Target: anti-sigma factor antagonist from Streptosporangiaceae.

Target sequence: MPSLQVLTDRHDPYVVITVLGDVDATTIGVLQEQVEIAQRISSHLLFDLAGMTFMDSAGIRVLLDAYHHARANQGTVAVCSPRPSPRKVMELVGLTGYIPVHASLTEALTS

Starting minibinder: QYDYDAKLTNLTDDTAVLTVTDENGDVYTADVTFDKKTQILTANVTDPNGEKETLKRKVEVDEKFPTRMNIALALLPVIREMLQ

Here is the predicted structure of the unmutated complex.
């Protein structure tokens, strides 16, 4: 069964968190661990979701918690490149009103 | 896996109207209620043929999230069940 892979890389002022695979209750621990590492490096997080094939409520809760953490630390959270299905989930739950969504990593980094 | 459009309207602390349009353009509607004592969300669904079904799900409420977000998060698995 393919696992979730989460990679972090520094692109000042951001730490880019690249998500590859499915985000759900069985994989969420992998994502949460990498978010916590990223939060120690920068208060500005950018989630690259181009490789994320699925996201349920567990993923949404992690993104929202990261948003609240960033605001408490004078930082920001944004996402880029969500596929159509995860993007529709984010829109339905209202996350797009809290977290900017960019079409691509390049666009997010040059904003 | 399922390609759909969904909207929530008439949101209150414990009610909403859900409209789901599937990939074929078929429309499902649901009157959604949430019972805070039992933490059960009930969706009274009308399918595209006008046939009715009641779907229920126990909700994990997170107090740090807005009410509408808790309701919407709980509706994600309901929508998947609705479209099966």
């Amino acid at each position: 069964m393919p696992s979730l892979q989460v990679l972090t890389d520094r692109h000042d002022p951001y730490v880019v968190i690249t998500v590859l695979g499915d985000v759900d209750a069985t994989t969420i621990g992998v994502l949460q661990e990498q978010v916590e590492i990223a939060q120690r490096i920068s208060s500005h997080l950018l989630f690259d979701l181009a490789g994320m094939t699925f996201m349920d409520s567990a993923g949404i809760r992690v993104l929202l918690d990261a948003y609240h953490h960033a605001r408490a630390n004078q930082g920001t959270v944004a996402v880029c490149s969500p596929r159509p299905s995860p993007r529709k989930v984010m829109e339905l739950v209202g996350l797009t009103g809290y977290i900017p969504v960019h079409a691509s990593l390049t666009e997010a980094l040059t904003s | 896996q399922y390609d759909y459009d969904a909207k929530l309207t008439n949101l209150t602390d414990d009610t909403a109207v859900l409209t789901v349009t599937d990939e074929n353009g078929d429309v499902y509607t649901a009157d959604v209620t949430f019972d805070k004592k039992t933490q059960i969300l009930t969706a009274n669904v009308t399918d595209p043929n006008g046939e009715k079904e009641t779907l229920k799900r126990k909700v994990e409420v997170d107090e740090k999230f807005p009410t509408r977000m808790n309701i919407a998060l709980a509706l994600l698995p309901v929508i998947r069940e609705m479209l099966q």

All structures and outcomes here come from computation, and none has been measured experimentally.

## L73I

For the L73I variant, predicted affinity improves greatly. In the binder's helix, L73 lies against target S57, I60, R61 and V93, and isoleucine keeps all of these except R61. Elsewhere, binder F65 gains target Y67 and Y98, binder Q1 reaches target F54, and binder E60 loses a backbone hydrogen bond to target R61. Isoleucine is as hydrophobic as leucine but branches nearer the backbone, which may seat the helix better. This variant becomes the baseline.

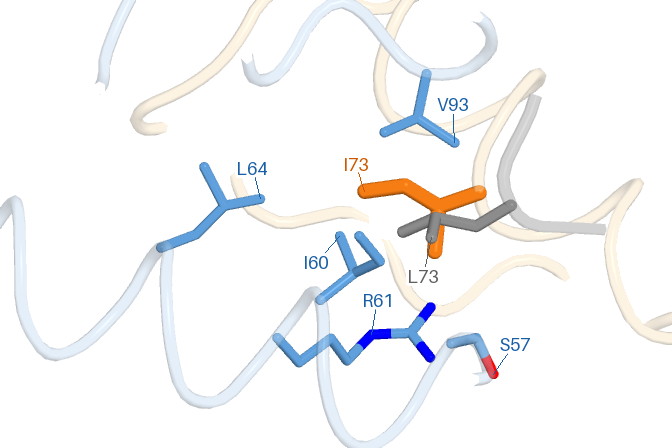
L73I near target S57, I60, R61, L64 and V93, with the old side chain in gray, the new one in orange and target residues in blue. These views use one predicted model apiece and draw its polar contacts as dashes; a bond that most other predictions lack is treated as absent in the text.

## Q39G+I73L

Binding after Q39G+I73L is predicted to be much weaker. Position 39, in the binder's fourth strand, has no lasting target contact as glutamine or glycine. The restored leucine touches target R61 again, while binder F65 loses target Y67 and Y98. Undoing the previous substitution probably explains much of the drop, although glycine could also destabilize the strand. The baseline keeps Q39 and I73.

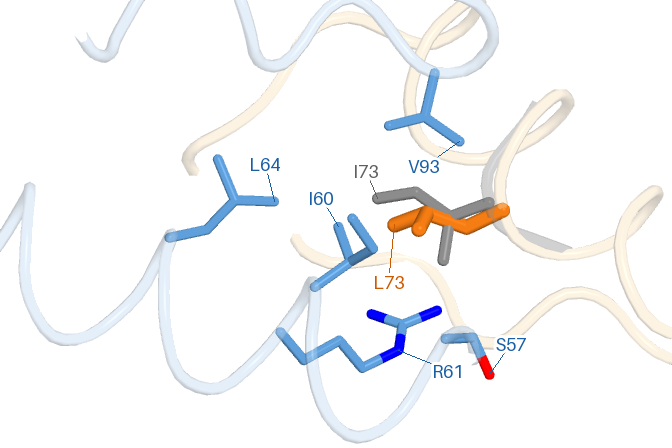
I73L with target S57, I60, R61, L64 and V93.

## D3S+L76F

If D3S+L76F is applied to the binder, binding is expected to fall sharply. In the baseline, loop residue D3 forms a salt bridge with target K88, and helix residue L76 rests against target S57, V89 and V93. The variant yields no reliable model of the complex, so its contacts are unknown. Lost charge, crowding by the phenyl ring or both could be responsible. Neither substitution is kept.

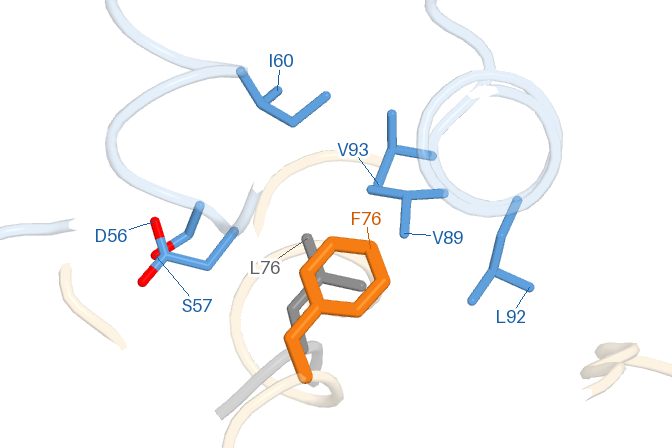
L76F with target D56, S57, I60, V89, L92 and V93.

## M69W

Engineered into the baseline, M69W greatly loosens predicted binding. The binder's helix places M69 against target L64, G94 and Y98, and with tryptophan no dependable bound arrangement emerges. A large, rigid indole probably cannot fit where the slender, flexible methionine does. M69 stays.

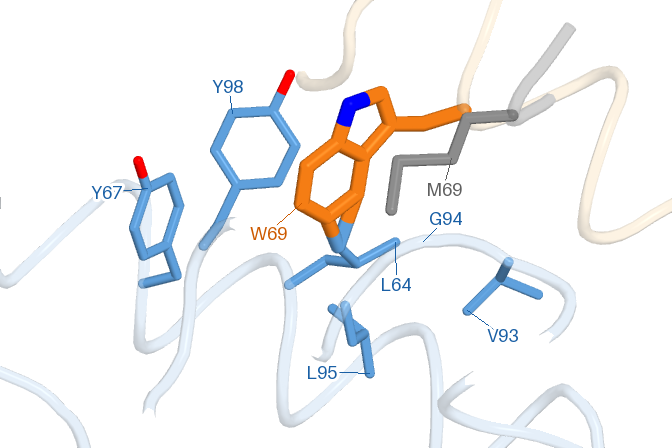
M69W with target L64, Y67, V93, G94, L95 and Y98.

## L76S

Should L76S be made, recognition of the target is predicted to deteriorate severely. Binder L76 covers target S57, V89 and V93, whereas the serine variant cannot be placed on the target with any certainty. A small polar side chain would leave the two valines poorly covered, suggesting that hydrophobic contact here is central. The leucine is retained.

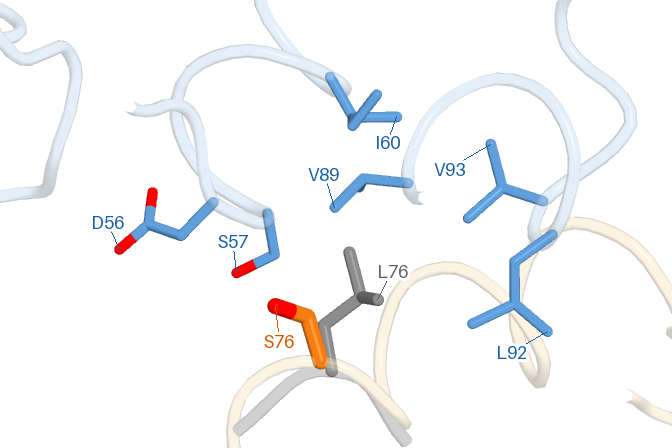
L76S with target D56, S57, I60, V89, L92 and V93.

## Y4S

The Y4S variant is modelled to bind the target less well. Y4, in the binder's N-terminal loop, only grazes target K88 and V89, and serine keeps just the light touch on K88. Binder P66 gains contact with target Y98. The ring may shelter the edge of the hydrophobic surface or steady its own loop, but such faint contacts leave the cause uncertain. Y4 stays.

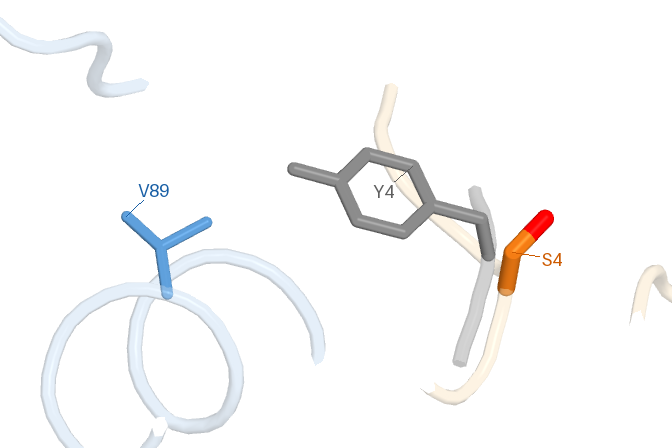
Y4S with target V89.

## K7R

For the K7R variant, computed affinity holds steady. Lysine and arginine alike merely brush target L92 from the binder's first strand, and binder E60 regains its backbone hydrogen bond to target R61. Exchanging one long, positive side chain for another seems to matter little at this peripheral position. The baseline keeps K7.

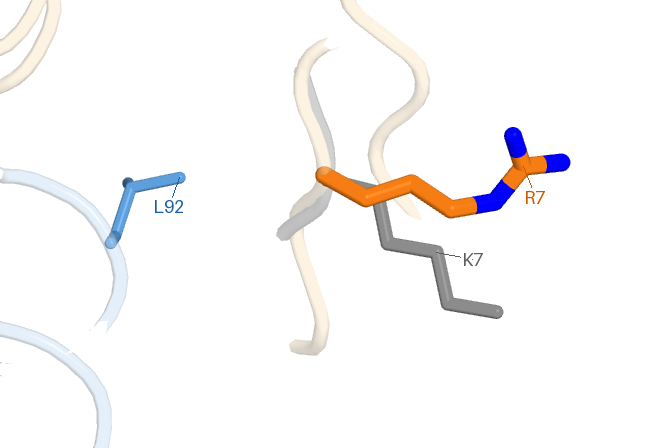
K7R with target L92.

## M69I

Binding after M69I is predicted to be weaker. Isoleucine preserves this helix position's contacts with target G94 and Y98 but no longer reaches target L64. Together with the tryptophan result, this suggests that hydrophobicity alone is insufficient and that the site suits methionine's long, unbranched shape. The substitution is dropped.

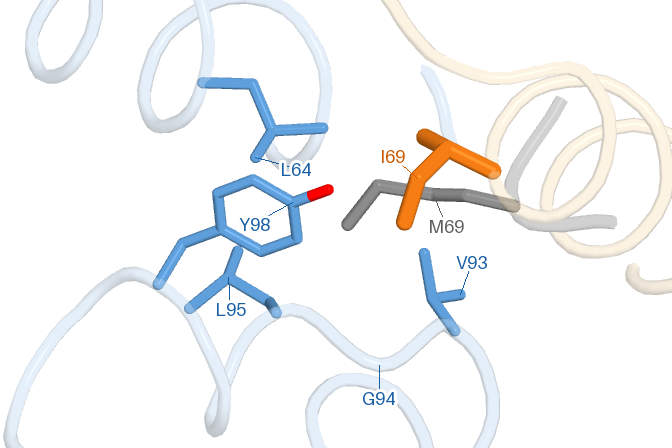
M69I with target L64, V93, G94, L95 and Y98.

## E60D

If E60D is applied, binding is expected to stay flat. Binder loop residue E60 only skims target R61, and the shorter aspartate has no persistent target contact. Although the charges are complementary, that pairing apparently contributes little. E60 remains in the baseline.

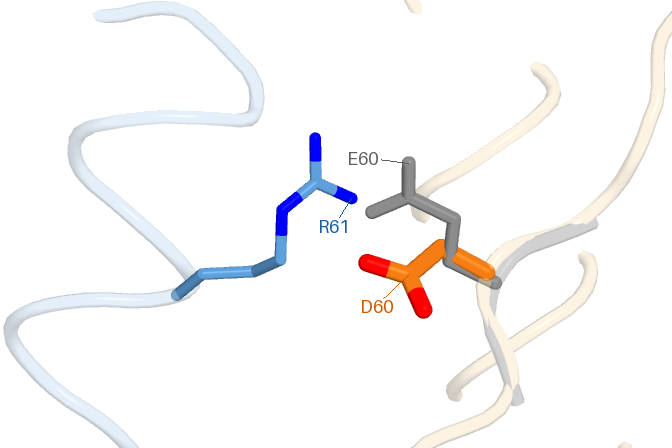
E60D with target R61.

## A6E+K7A

Introduced into the baseline, A6E+K7A loosens predicted binding drastically. Both positions lie in the binder's first strand. Glutamate, like alanine before it, sits against target L92, while A7 gives up lysine's faint contact with the same residue. Pressing a larger, charged group onto a leucine is a plausible cost, but the two effects cannot be separated here. Both substitutions are discarded.

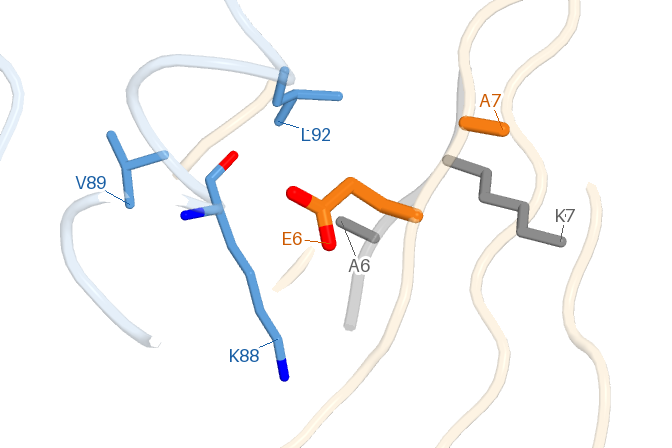
A6E+K7A with target K88, V89 and L92.

## L8W

Should L8W be made, predicted recognition of the target deteriorates. Tryptophan keeps this strand position's contact with target L92 and adds a hydrogen bond to that residue's backbone. Binder E60 also forms a backbone hydrogen bond with target R61, and binder F65 meets target H68. These gains do not explain the decline, though the bulky ring may disturb how the strand sits. L8W is not carried forward.

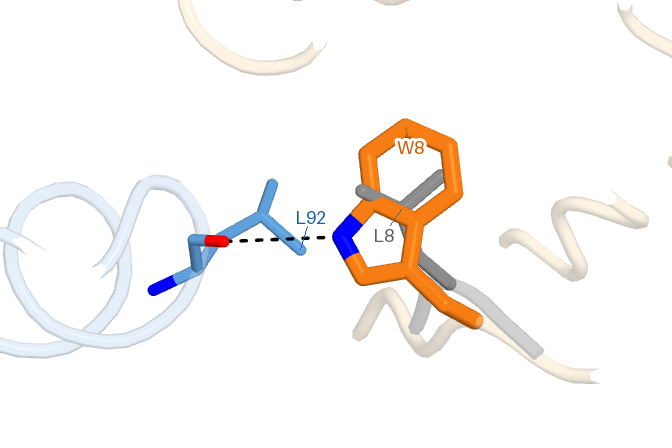
L8W with target L92.

## L8I

The L8I variant is modelled to bind the target better. Isoleucine rests on target L92 just as leucine does, while binder D3 loses its salt bridge to target K88 and binder M69 loses target G94. The contacts offer no clear reason for the gain. Beta-branched residues favor strands, so isoleucine may support the local structure without adding tryptophan's bulk. L8I joins L73I in the baseline.

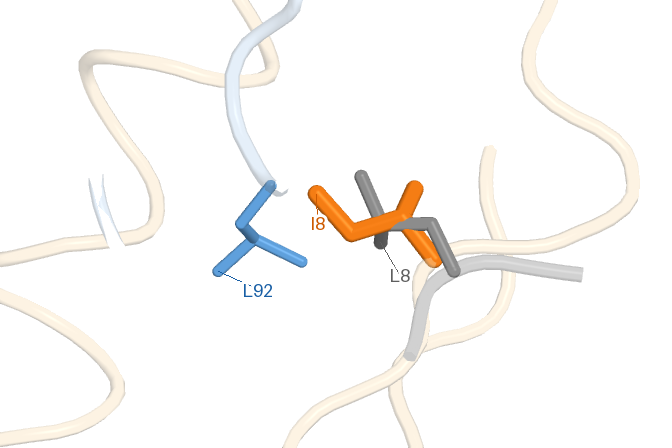
L8I with target L92.

## Y2R+P77D

For the Y2R+P77D variant, predicted affinity improves. Binder loop residue Y2 has no lasting target contact, but R2 forms a salt bridge with target D22, lies against target F54 and makes a backbone hydrogen bond with target S85. In the helix, P77 only grazes target S57, whereas D77 hydrogen-bonds to it. Binder R80 also takes over from Q1 in touching target F54.

Arginine suits a surface with an acid beside an aromatic ring, and removing proline may regularize the helix. Either substitution could supply the gain, and both enter the baseline.

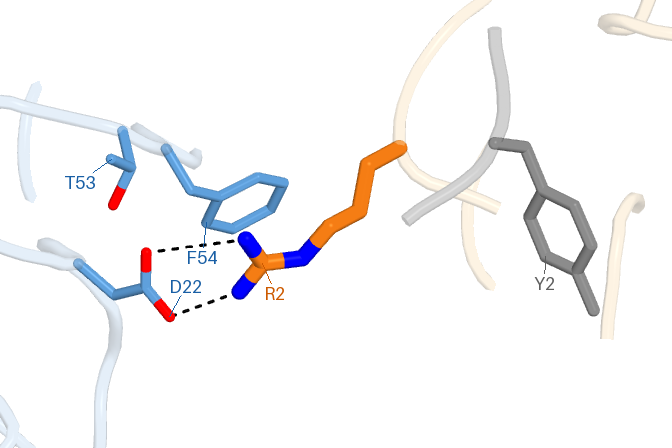
Y2R with target D22, T53 and F54.

## F65Y

Binding after F65Y is predicted to be about the same. In this binder loop, both rings nestle against target L64, Y67 and Y98, and tyrosine adds a hydrogen bond to the backbone of L64. The shared ring probably does the work, with the new bond merely offsetting the cost of taking a hydroxyl out of water. F65 is retained.

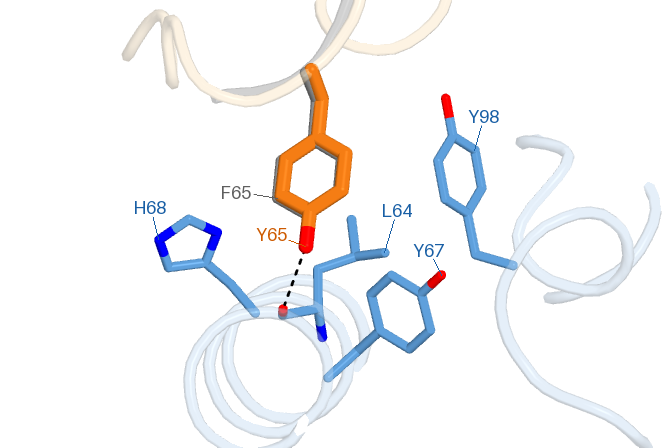
F65Y with target L64, Y67, H68 and Y98.

## F65W+L76K

If F65W+L76K is applied, binding is expected to drop steeply. Binder F65 normally contacts target L64, Y67 and Y98, and binder L76 contacts target S57, V89 and V93, but the variant gives no trustworthy complex. Lysine would put a charge against two valines, and tryptophan might crowd the loop's site. The loss cannot be assigned to either alone, and the baseline is unchanged.

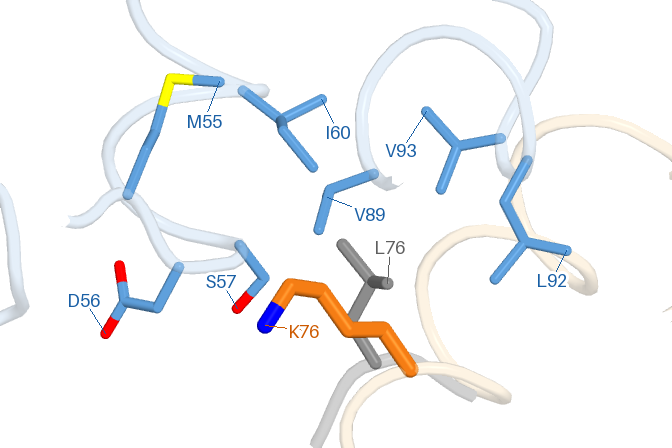
L76K with target M55, D56, S57, I60, V89, L92 and V93.

## R2L+A6K

Built into the baseline, R2L+A6K greatly loosens computed binding. Leucine at binder position 2 loses all of arginine's contacts, with target D22, F54 and S85, while K6 still meets target L92. The salt bridges from binder D5 to target K88 and from binder K64 to target D65 disappear. Binder R80 leaves target F54, and binder F65 gains target H68. Such scattered changes suggest that the binder shifts, whether from losing the arginine, enlarging position 6 or both. R2 and A6 stay.

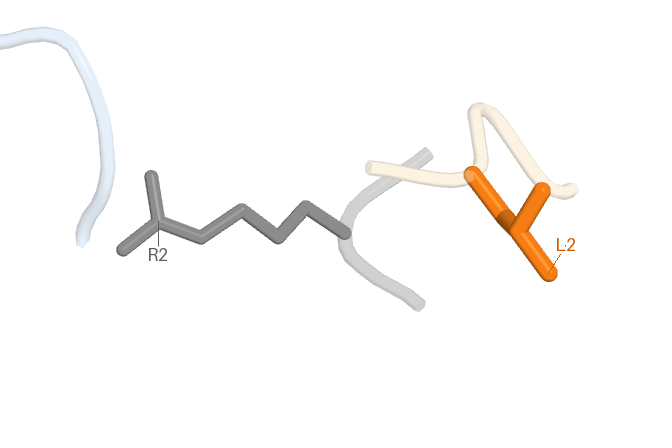
R2L, with the old binder superimposed on the new placement and no target residue near enough to be drawn.

## E60Y+K64R

Should E60Y+K64R be made, recognition is predicted to continue essentially unaltered. Both are binder loop positions. Y60 lacks even glutamate's light touch on target R61. R64 preserves lysine's salt bridge with target D65 and its contact with target H68, and also lies against D65. A like-charge approach between binder D62 and target D65 disappears. Either positive residue seems adequate at 64, and the pair is not adopted.

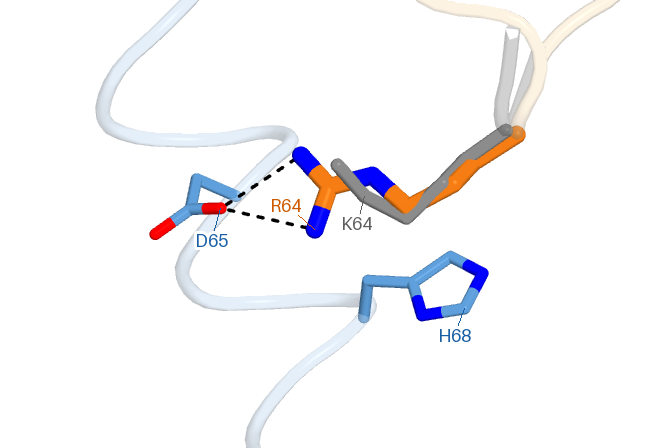
K64R with target D65 and H68.

## A6M

The A6M variant is modelled to bind the target far worse. Methionine still touches target L92 from the first strand, but other contacts rearrange. Binder R2 gains a salt bridge to target D24 and loses its backbone hydrogen bond with target S85, binder K64 loses its salt bridge to target D65, and binder R80 leaves target F54. Methionine is uncharged, so size is the likely problem, which also fits the variants carrying glutamate or lysine here. A6 is kept.

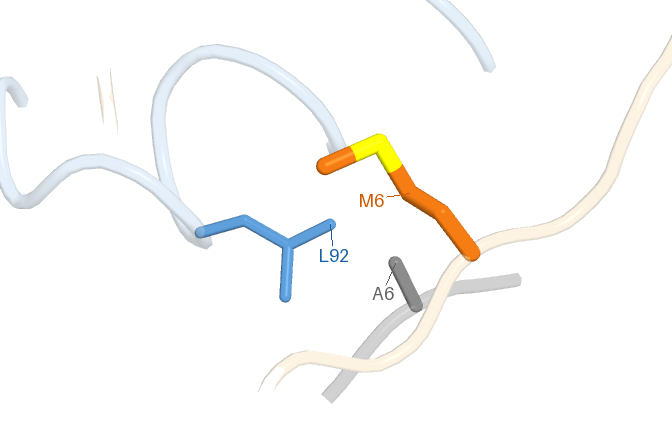
A6M with target L92.

## L76F

For the L76F variant, predicted affinity declines sharply. Binder L76 contacts target S57, V89 and V93, whereas phenylalanine keeps only V89 and meets target M55 and D56 instead. Binder R2 also loses target D22, F54 and S85. The ring seems too large for leucine's place and may displace the binder, so it could account for the D3S+L76F result by itself. L76 stays.

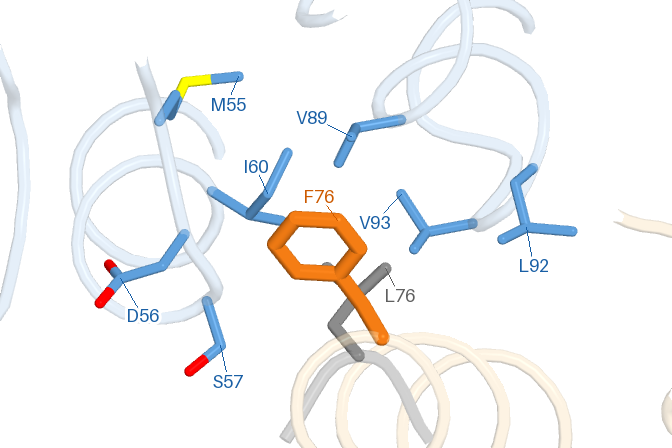
L76F with target M55, D56, S57, I60, V89, L92 and V93.

## Final design and target preferences

The best design carries Y2R+L8I+L73I+P77D. It is predicted to bind far better than the starting minibinder, with a confidently modelled interface.

Final sequence: QRDYDAKITNLTDDTAVLTVTDENGDVYTADVTFDKKTQILTANVTDPNGEKETLKRKVEVDEKFPTRMNIAIALLDVIREMLQ

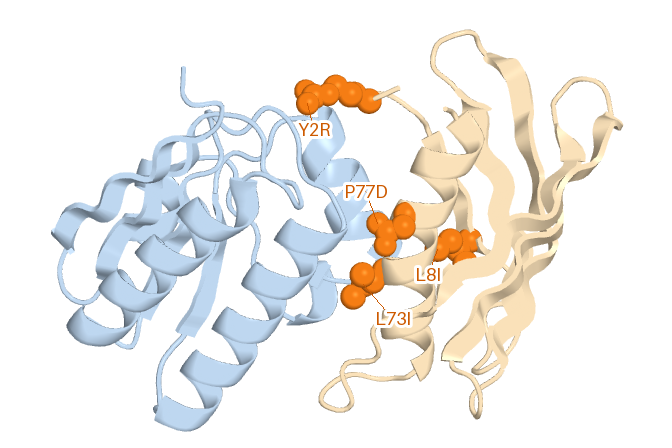
The final complex, with the target in pale blue, the binder in pale orange and the side chains that differ from the start as orange spheres.

The predictions favor closely fitted hydrophobic side chains over target I60, L64, V89, L92, V93 and Y98. The binder's helix provides methionine at 69, alanine at 72, isoleucine at 73 and leucine at 76. Its first strand meets target L92 best with a small alanine at 6 and isoleucine at 8. Phenylalanine or tyrosine at binder position 65 suits target L64, Y67 and Y98, and tyrosine is preferred to serine at binder position 4.

Around this core, the models favor complementary polar groups. Binder R2 pairs with target D22, and binder D77 with target S57, although their benefit is seen only jointly. Lysine or arginine at binder position 64 meets target D65. In the final model, binder D3 and D5 also pair with target K88, and binder R80 with target D56, but their individual value is untested. Binder position 60 appears tolerant, and position 7 accepts lysine or arginine.

The predictions argue against extra bulk at binder positions 6, 8, 69 and 76, a shorter branched residue at 69, and polar or charged residues at 76. Here they reward fit more than an added hydrogen bond at 8 or 65.